Mutations at the interface between a nanobody and an HPt domain protein

The target was an HPt (histidine phosphotransfer) domain-containing protein from Flavobacteriaceae, possibly represented here by a single domain. The site was a mostly helical surface with a short loop, where hydrophobic side chains lay among polar and charged ones.

Target sequence: METPNLNYINDLSGDNEEFKAKIINILKRELPVEVEVYQKEMQKADYNQAAQAVHKLKHKVSILGLEKSYYIASDYEDNLNDNSVALKSDFESILKAMEEFVIQL

Starting binder, a 119-residue nanobody: QVQLQESGGGLVQPGGSLRLSCAASGFTVSSYLMSWVRQAPGEGREWVSSILSGSGSTYYADSVKGRFTIARDNVKNTLYLLMDSLKSDDTAVYYCARGDPDFGLPLSWGQGTQVTVSS

The predicted pose of the binder on its target:
Amino acid sequence: METPNLNYINDLSGDNEEFKAKIINILKRELPVEVEVYQKEMQKADYNQAAQAVHKLKHKVSILGLEKSYYIASDYEDNLNDNSVALKSDFESILKAMEEFVIQL
Amino acid sequence: QVQLQESGGGLVQPGGSLRLSCAASGFTVSSYLMSWVRQAPGEGREWVSSILSGSGSTYYADSVKGRFTIARDNVKNTLYLLMDSLKSDDTAVYYCARGDPDFGLPLSWGQGTQVTVSS
Repeated sequence: METPNLNYINDLSGDNEEFKAKIINILKRELPVEVEVYQKEMQKADYNQAAQAVHKLKHKVSILGLEKSYYIASDYEDNLNDNSVALKSDFESILKAMEEFVIQL
Repeated sequence: QVQLQESGGGLVQPGGSLRLSCAASGFTVSSYLMSWVRQAPGEGREWVSSILSGSGSTYYADSVKGRFTIARDNVKNTLYLLMDSLKSDDTAVYYCARGDPDFGLPLSWGQGTQVTVSS
């Protein structure tokens, strides 16, 4: 299973620890809020709005170096726009891994 | 389609100045994190500088801080790297890169422009 990592963030920030810390702080602040929005829309079964939340979350998937998981998120977004929840458990496993990783940063 | 084209490199003496340009098409420069990355012969890529979307905050590698300035011109949709006090260690191919939040490392970067600092 693909795991979250700092490869993309390190390429963006090089040896600049202040810049790296800023990116990480943005992730720590934004990821929980975006996950909460996604969960709220899924609880309401508003799959069109949930897909919009997944679209935003894909940016965090990519930034955390999850290149293959990005395509799972993209397919899930498409499924939600078609009123299907196929790949829901796969995507939510990706989100759980991302949240656990970001907490430890 | 997304395209980035670097220009402005050349041969300069130590202490000289250059302005690199990155003409962008297919997207708006100010809407993305934009970066300059360089690669010297036989070495890995080295991040040089970034400018954030939105705020426009700028960041620099320690090796170039105080000598280089990243800037953007939204009218021309162009990213710049203003390089002063150039040193031989700055010799490299310079690439501009769009941070693409939809994918991992930048998918959109140009062919590069050669900067050679030599007496």

All structures and binding effects described here were predicted by computation, not measured. Residues are numbered sequentially along each chain, not by an antibody scheme.

In the starting model, binder framework residue Trp47 lay against target Leu12, Ser13, Gly14, Asn16 and Phe19 and hydrogen-bonded to the Leu12 backbone. Binder Leu33, in CDR1, also met target Leu12, while Ser50, Leu52 and Tyr59 of CDR2 gathered around target Phe19. In CDR3, Pro101 and Asp102 contacted target His59, and the Gly104 backbone hydrogen-bonded to target Tyr8 and Ser62. Each variant was made by mutating the running best, initially this nanobody.

Variant 1, Ser57→Phe, Gly99→Glu and Asp102→Ser, was predicted to bind worse. Binder Ser57 and Gly99 had only grazed target Lys22 and Tyr8, respectively, whereas Asp102 had hydrogen-bonded to target His59. No reliable pose emerged, so loss of that bond and crowding by the larger side chains were only possible causes.

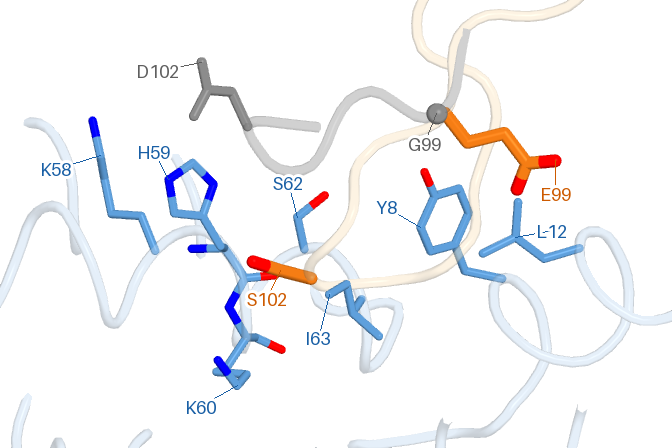
Asp102→Ser and Gly99→Glu near target Tyr8 and His59, with old side chains in gray, new ones in orange and target residues in blue. In every panel, a dashed line is a polar contact in that particular model; the text follows the consensus of the predictions, so the two can differ.

Variant 2 combined Tyr32→Thr, Leu33→Ala and Leu105→Asp and was computed to be unfavorable. Binder Tyr32 had made no consistent contact, Leu33 had rested on target Leu12, and Leu105 had brushed target Tyr8 and Glu67. The variant could not be placed with confidence. Alanine may have given up hydrophobic packing, and aspartate may have been repelled by target Glu67.

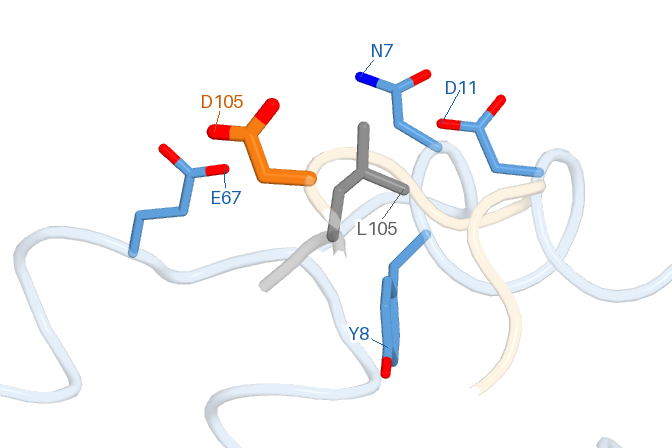
Leu105→Asp near target Tyr8, Asp11 and Glu67.

In variant 3, Asp100→Phe and Gly104→Trp were predicted to be damaging. Binder Asp100 had lightly touched target Tyr8, and Gly104 had bonded through its backbone to target Tyr8 and Ser62. Glycine allows a close backbone approach that tryptophan could obstruct, although there was no dependable pose to confirm this.

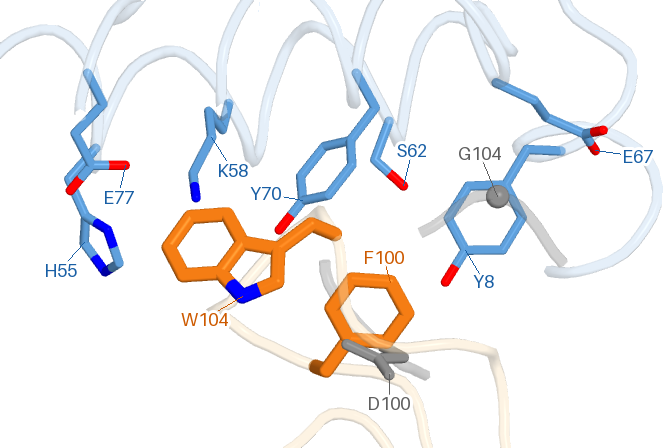
Gly104→Trp and Asp100→Phe near target Tyr8, Ser62 and Tyr70.

With Pro101→Gly, Leu105→Pro and Pro106→Leu in variant 4, the modelled interface improved. Binder positions 105 and 106 had previously only skimmed the target. Now Pro105 sat against target Tyr8, His59 and Ser62, while Leu106 packed against target Leu12 and made a backbone hydrogen bond to Tyr8. Binder Asp62 also gained a backbone hydrogen bond to target Asp15. In exchange, binder position 101 lost its contact with target His59, and Gly104 lost its bond to target Ser62. Relocating the prolines probably reshaped CDR3 to present more nonpolar surface, but no single mutation could be credited. All three were carried forward in the new running best.

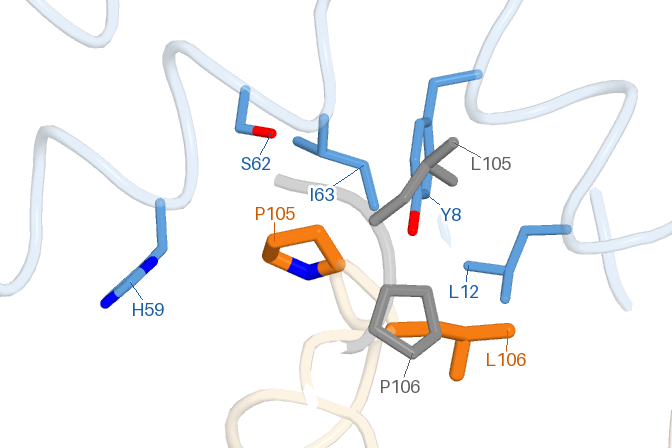
Leu105→Pro and Pro106→Leu with target Tyr8, Leu12, His59 and Ser62.

Variant 5, Leu33→Phe with Leu106→Pro, was expected to be a weaker binder. Both binder leucines had contacted target Leu12, and their replacements could not be located reliably. Proline is shorter than leucine and lacks a backbone NH, so it may have compromised both that packing and the backbone bond to target Tyr8.

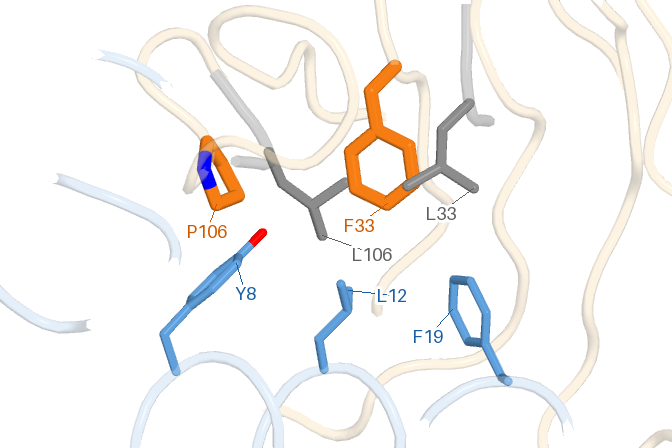
Leu33→Phe and Leu106→Pro with target Tyr8, Leu12 and Phe19.

Variant 6 paired Leu52→Phe with Leu106→Pro and was predicted to bind far worse. In the running best, binder Leu52 lay against target Lys22, but the new pose was uncertain. The recurrence of Leu106→Pro cast suspicion on losing that leucine's contacts with target Tyr8 and Leu12, without isolating the effect.

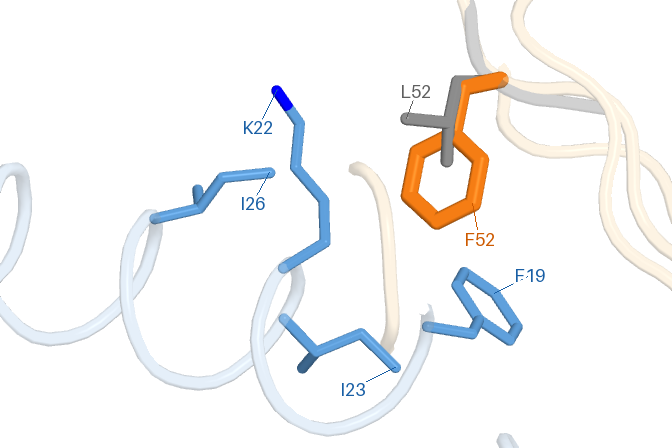
Leu52→Phe near target Phe19, Lys22, Ile23 and Ile26.

Tyr59→Asn and Gly104→Ile, in variant 7, were computed to be strongly unfavorable. Binder Tyr59 had spanned target Asn16, Glu18, Phe19 and Lys22, while Gly104 had just reached target Ile63. No credible complex was obtained. Asparagine would cover less surface than the ring, and β-branched isoleucine may have strained CDR3.

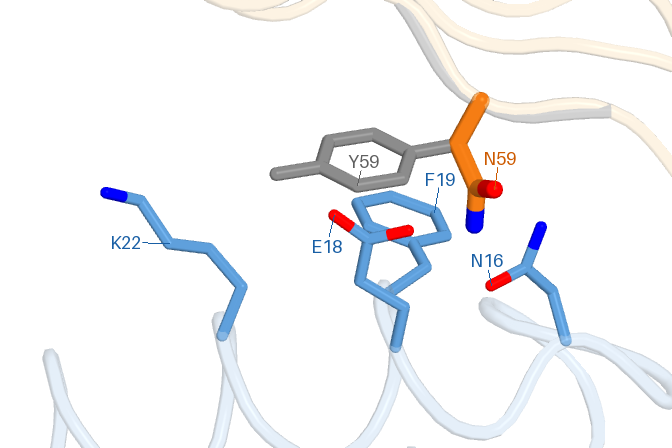
Tyr59→Asn near target Asn16, Glu18, Phe19 and Lys22.

With Leu52→Phe and Leu107→Asp in variant 8, the modelled interface deteriorated sharply. Binder Leu52 had met target Lys22, and Leu107 had made marginal contact with target His59. A carboxylate can be costly to shield from water, but without a settled pose these modest contacts did not explain so large a decline.

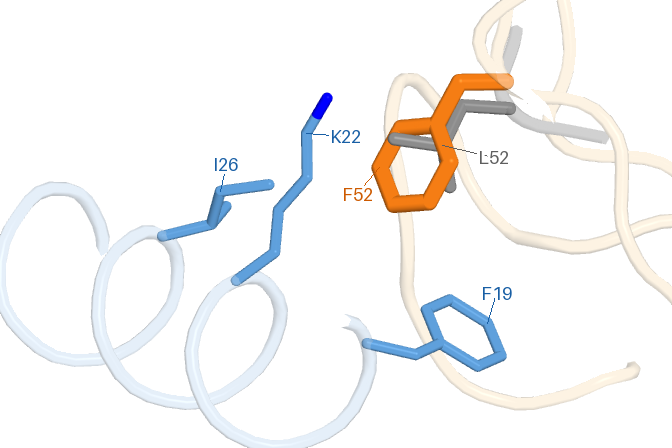
Leu52→Phe with target Phe19, Lys22 and Ile26.

Variant 9 introduced Ser50→Met, Leu52→Lys and Leu107→Tyr and was expected to be a much weaker binder. The original residues had lain beside target Phe19, Lys22 and, loosely, His59, respectively. The new arrangement was unresolved. Methionine and tyrosine may have been too bulky, and the added lysine may have been repelled by target Lys22.

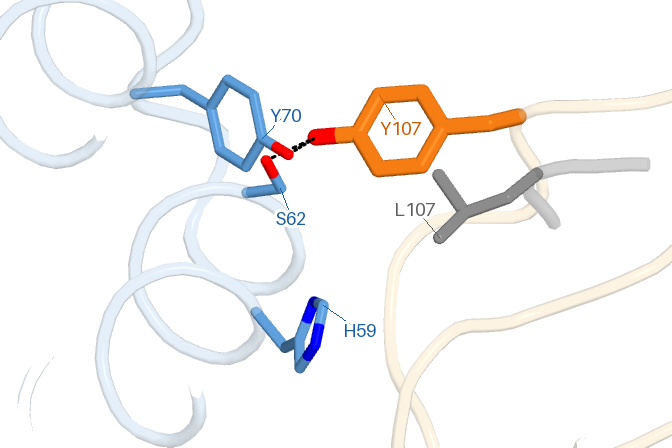
Leu107→Tyr with target His59, Ser62 and Tyr70.

In variant 10, Phe103→Arg and Leu107→Tyr were predicted to be severely damaging. Binder Phe103 had nestled among target Ile23, Ile26, Lys60 and Ile63, whereas Leu107 was peripheral. Arginine would bring a positive charge to a nonpolar patch bordered by lysine. That mismatch was a plausible cause, though the pose was unreliable and the tyrosine could have contributed.

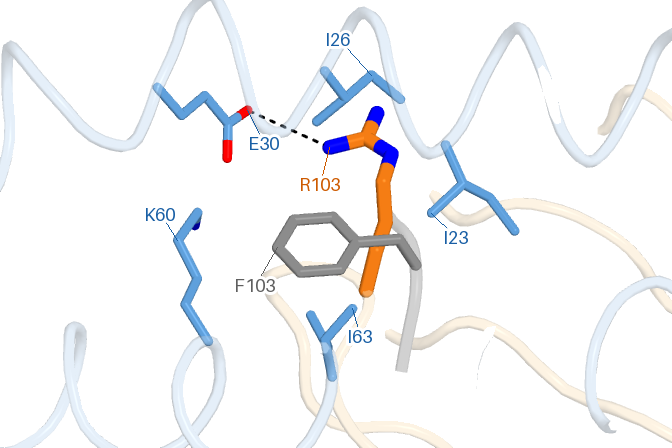
Phe103→Arg with target Ile23, Ile26, Glu30, Lys60 and Ile63.

Variant 11, Tyr59→Trp and Asp102→Leu, was predicted to bind much worse. Binder Asp102 had sat near the like-charged target Glu30, but any relief from removing its charge did not yield a well-defined complex. Leucine may have suited that polar neighbor poorly, or tryptophan may have fitted badly where tyrosine had met target Phe19 and Lys22.

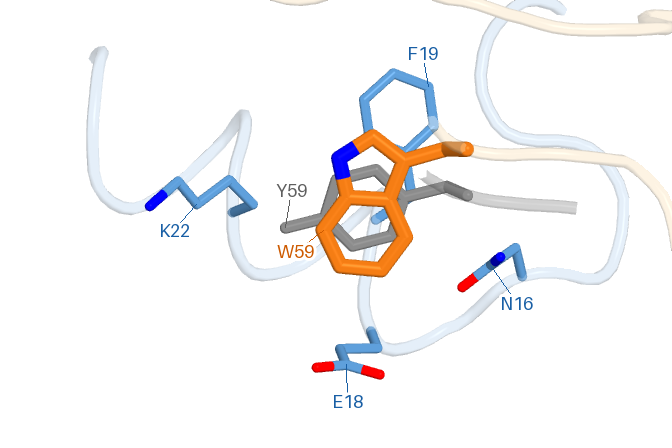
Tyr59→Trp with target Asn16, Glu18, Phe19 and Lys22.

Leu52→Phe, Asp102→Asn and Pro105→Ile made up variant 12, which was computed to be highly unfavorable. Binder Leu52 had adjoined target Lys22, Asp102 had been near target Glu30, and Pro105 had fitted against target Tyr8, His59 and Ser62. The new contacts could not be established. Losing the proline's constraint on the loop was one possible explanation.

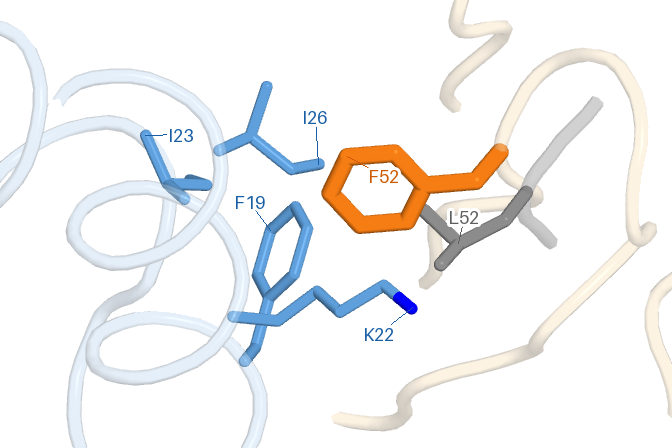
Leu52→Phe beside target Phe19, Lys22, Ile23 and Ile26.

Variant 13, Ser50→Leu with Tyr59→Gln, was expected to be a far weaker binder. Both original residues had contacted target Phe19, and the variant gave no trustworthy pose. Leucine may have overfilled the space available to serine, while flexible glutamine may have substituted poorly for a flat ring.

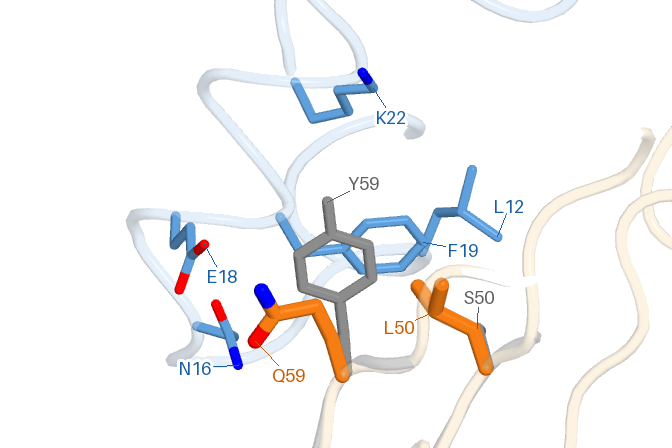
Tyr59→Gln and Ser50→Leu near target Leu12, Phe19 and Lys22.

In variant 14, Tyr59→Ala and Leu107→Asp were predicted to be tolerated, leaving binding about unchanged. The nanobody adopted a different pose. The broad packing of binder Tyr59 gave way to glancing contacts between Ala59 and target Lys22, Ile23 and Ile26, and binder position 107 now grazed target Leu12 instead of His59. The tyrosine thus appeared dispensable in another orientation, which said little about its role in the original one. The running best remained variant 4.

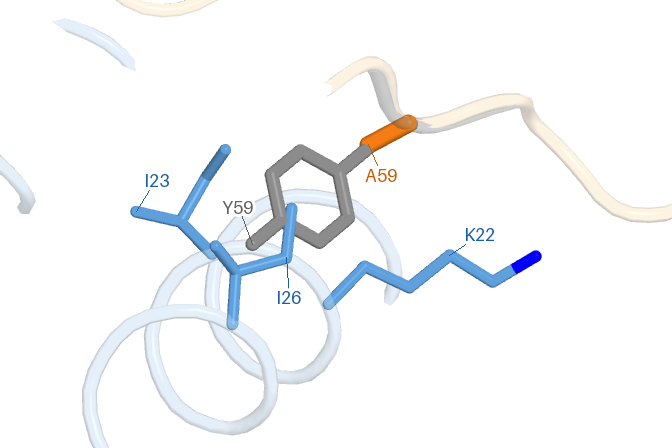
Tyr59→Ala with target Lys22, Ile23 and Ile26.

Variant 15 combined Leu33→Phe and Leu52→Phe and was predicted to bind far better. Binder Phe33 kept the contact with target Leu12 and added Phe19, while binder Phe52 kept target Lys22 and added Phe19 and Ile26. Elsewhere, binder Phe103 gained packing against target Leu12, Tyr59 lost its contact with target Asn16, and Asp102 was no longer close to target Glu30. The larger rings probably filled the hydrophobic surface around target Phe19 more completely. Each had appeared in unfavorable variants, suggesting either that the accompanying mutations were responsible or that the rings worked as a pair. Both were carried forward in the running best.

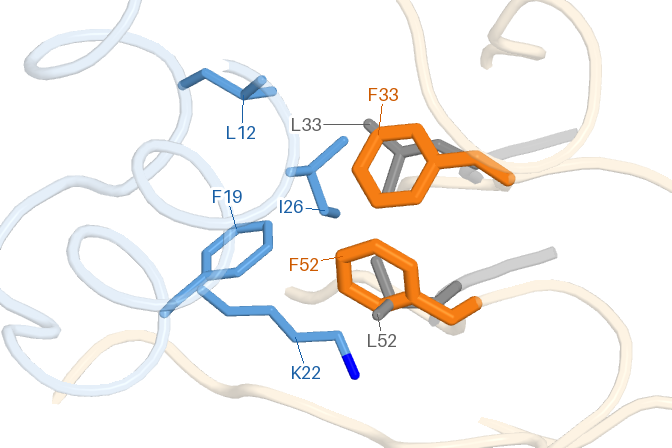
Leu52→Phe and Leu33→Phe with target Leu12, Phe19, Lys22 and Ile26.

With Phe103→Leu and Leu106→Tyr in variant 16, the modelled interface deteriorated greatly. Binder Phe103 had bridged target Leu12, Ile23, Ile26 and Ile63, and Leu106 had engaged target Tyr8 and Leu12. No convincing pose remained. Leucine may have underfilled the first site and tyrosine crowded the second, which would make shape as important as hydrophobicity.

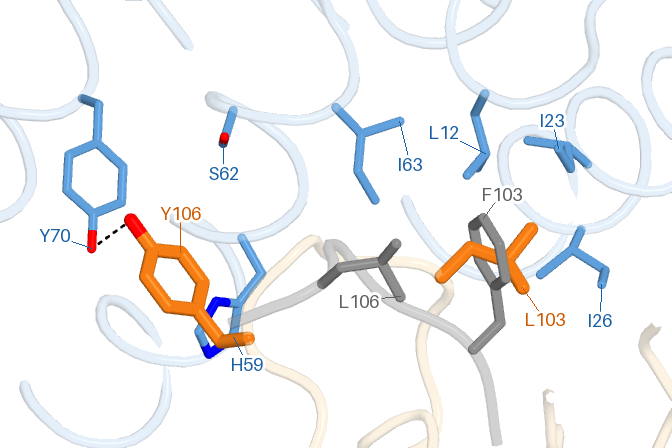
Phe103→Leu and Leu106→Tyr with target Leu12, Ile23, Ile26 and Ile63.

In variant 17, Gly101→Pro and Asp102→Asn were predicted to be advantageous. Binder Asp102 had lacked a persistent contact, whereas Asn102 hydrogen-bonded to target Glu30, consistent with a neutral amide donating to a carboxylate that aspartate would repel. Neither residue at binder position 101 made a stable contact, although proline may have helped by stiffening the loop. Both mutations were retained.

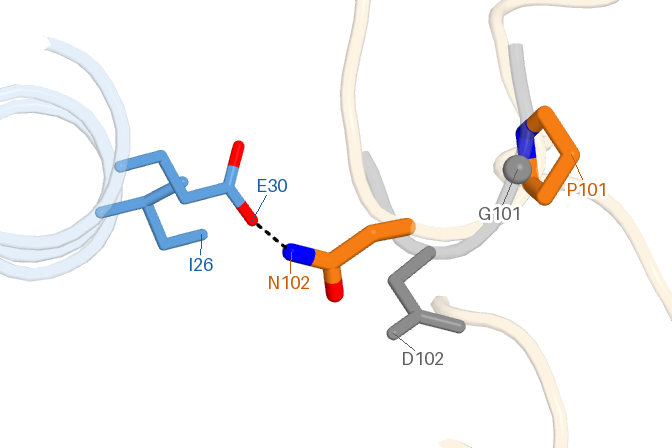
Asp102→Asn and Gly101→Pro with target Ile26 and Glu30.

Variant 17 was the best design overall, with a confidently modelled interface, and was predicted to bind far better than the starting nanobody. Because position 101 had reverted to proline, its net mutations were Leu33→Phe, Leu52→Phe, Asp102→Asn, Leu105→Pro and Pro106→Leu.

Final sequence: QVQLQESGGGLVQPGGSLRLSCAASGFTVSSYFMSWVRQAPGEGREWVSSIFSGSGSTYYADSVKGRFTIARDNVKNTLYLLMDSLKSDDTAVYYCARGDPNFGPLLSWGQGTQVTVSS

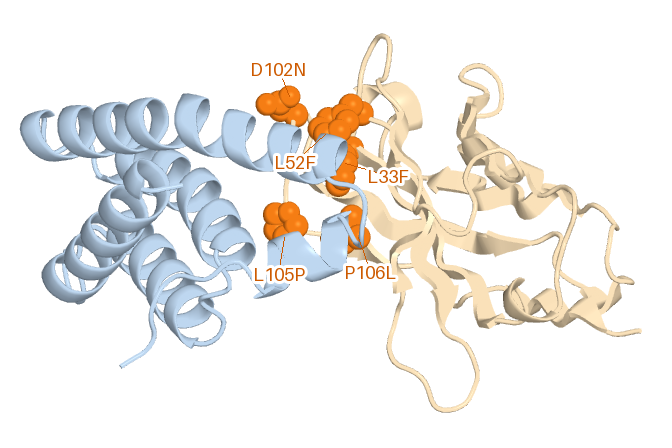
The final complex, with the target in pale blue, the binder in pale orange and side chains that differ from the start as orange spheres.

Overall, the predictions favored aromatic coverage of the hydrophobic surface formed by target Leu12, Phe19, Ile23, Ile26 and Ile63. Binder Phe33, Phe52 and Phe103 supplied it, alongside Trp47, Tyr59 and a small serine at position 50. In CDR3, they favored a rigid Pro105 against target Tyr8 and His59, followed by an aliphatic Leu106 that could pack against target Leu12 and bond through its backbone to Tyr8. A neutral hydrogen-bond donor at binder position 102 appeared to suit target Glu30. Further hydrogen bonds joined binder Asp100 to target His59, and binder Tyr60 and Asp62, through their backbones, to target Asn16 and Asp15.

The predictions disfavored combinations that placed positive charge at binder position 52 or 103, enlarged Ser50 or Gly104, or replaced Phe103, Pro105 or Leu106. Loss of binder Tyr59 was tolerated only alongside a change of pose. Because every variant carried several mutations, these preferences were inferred from combinations and may not hold for each mutation alone.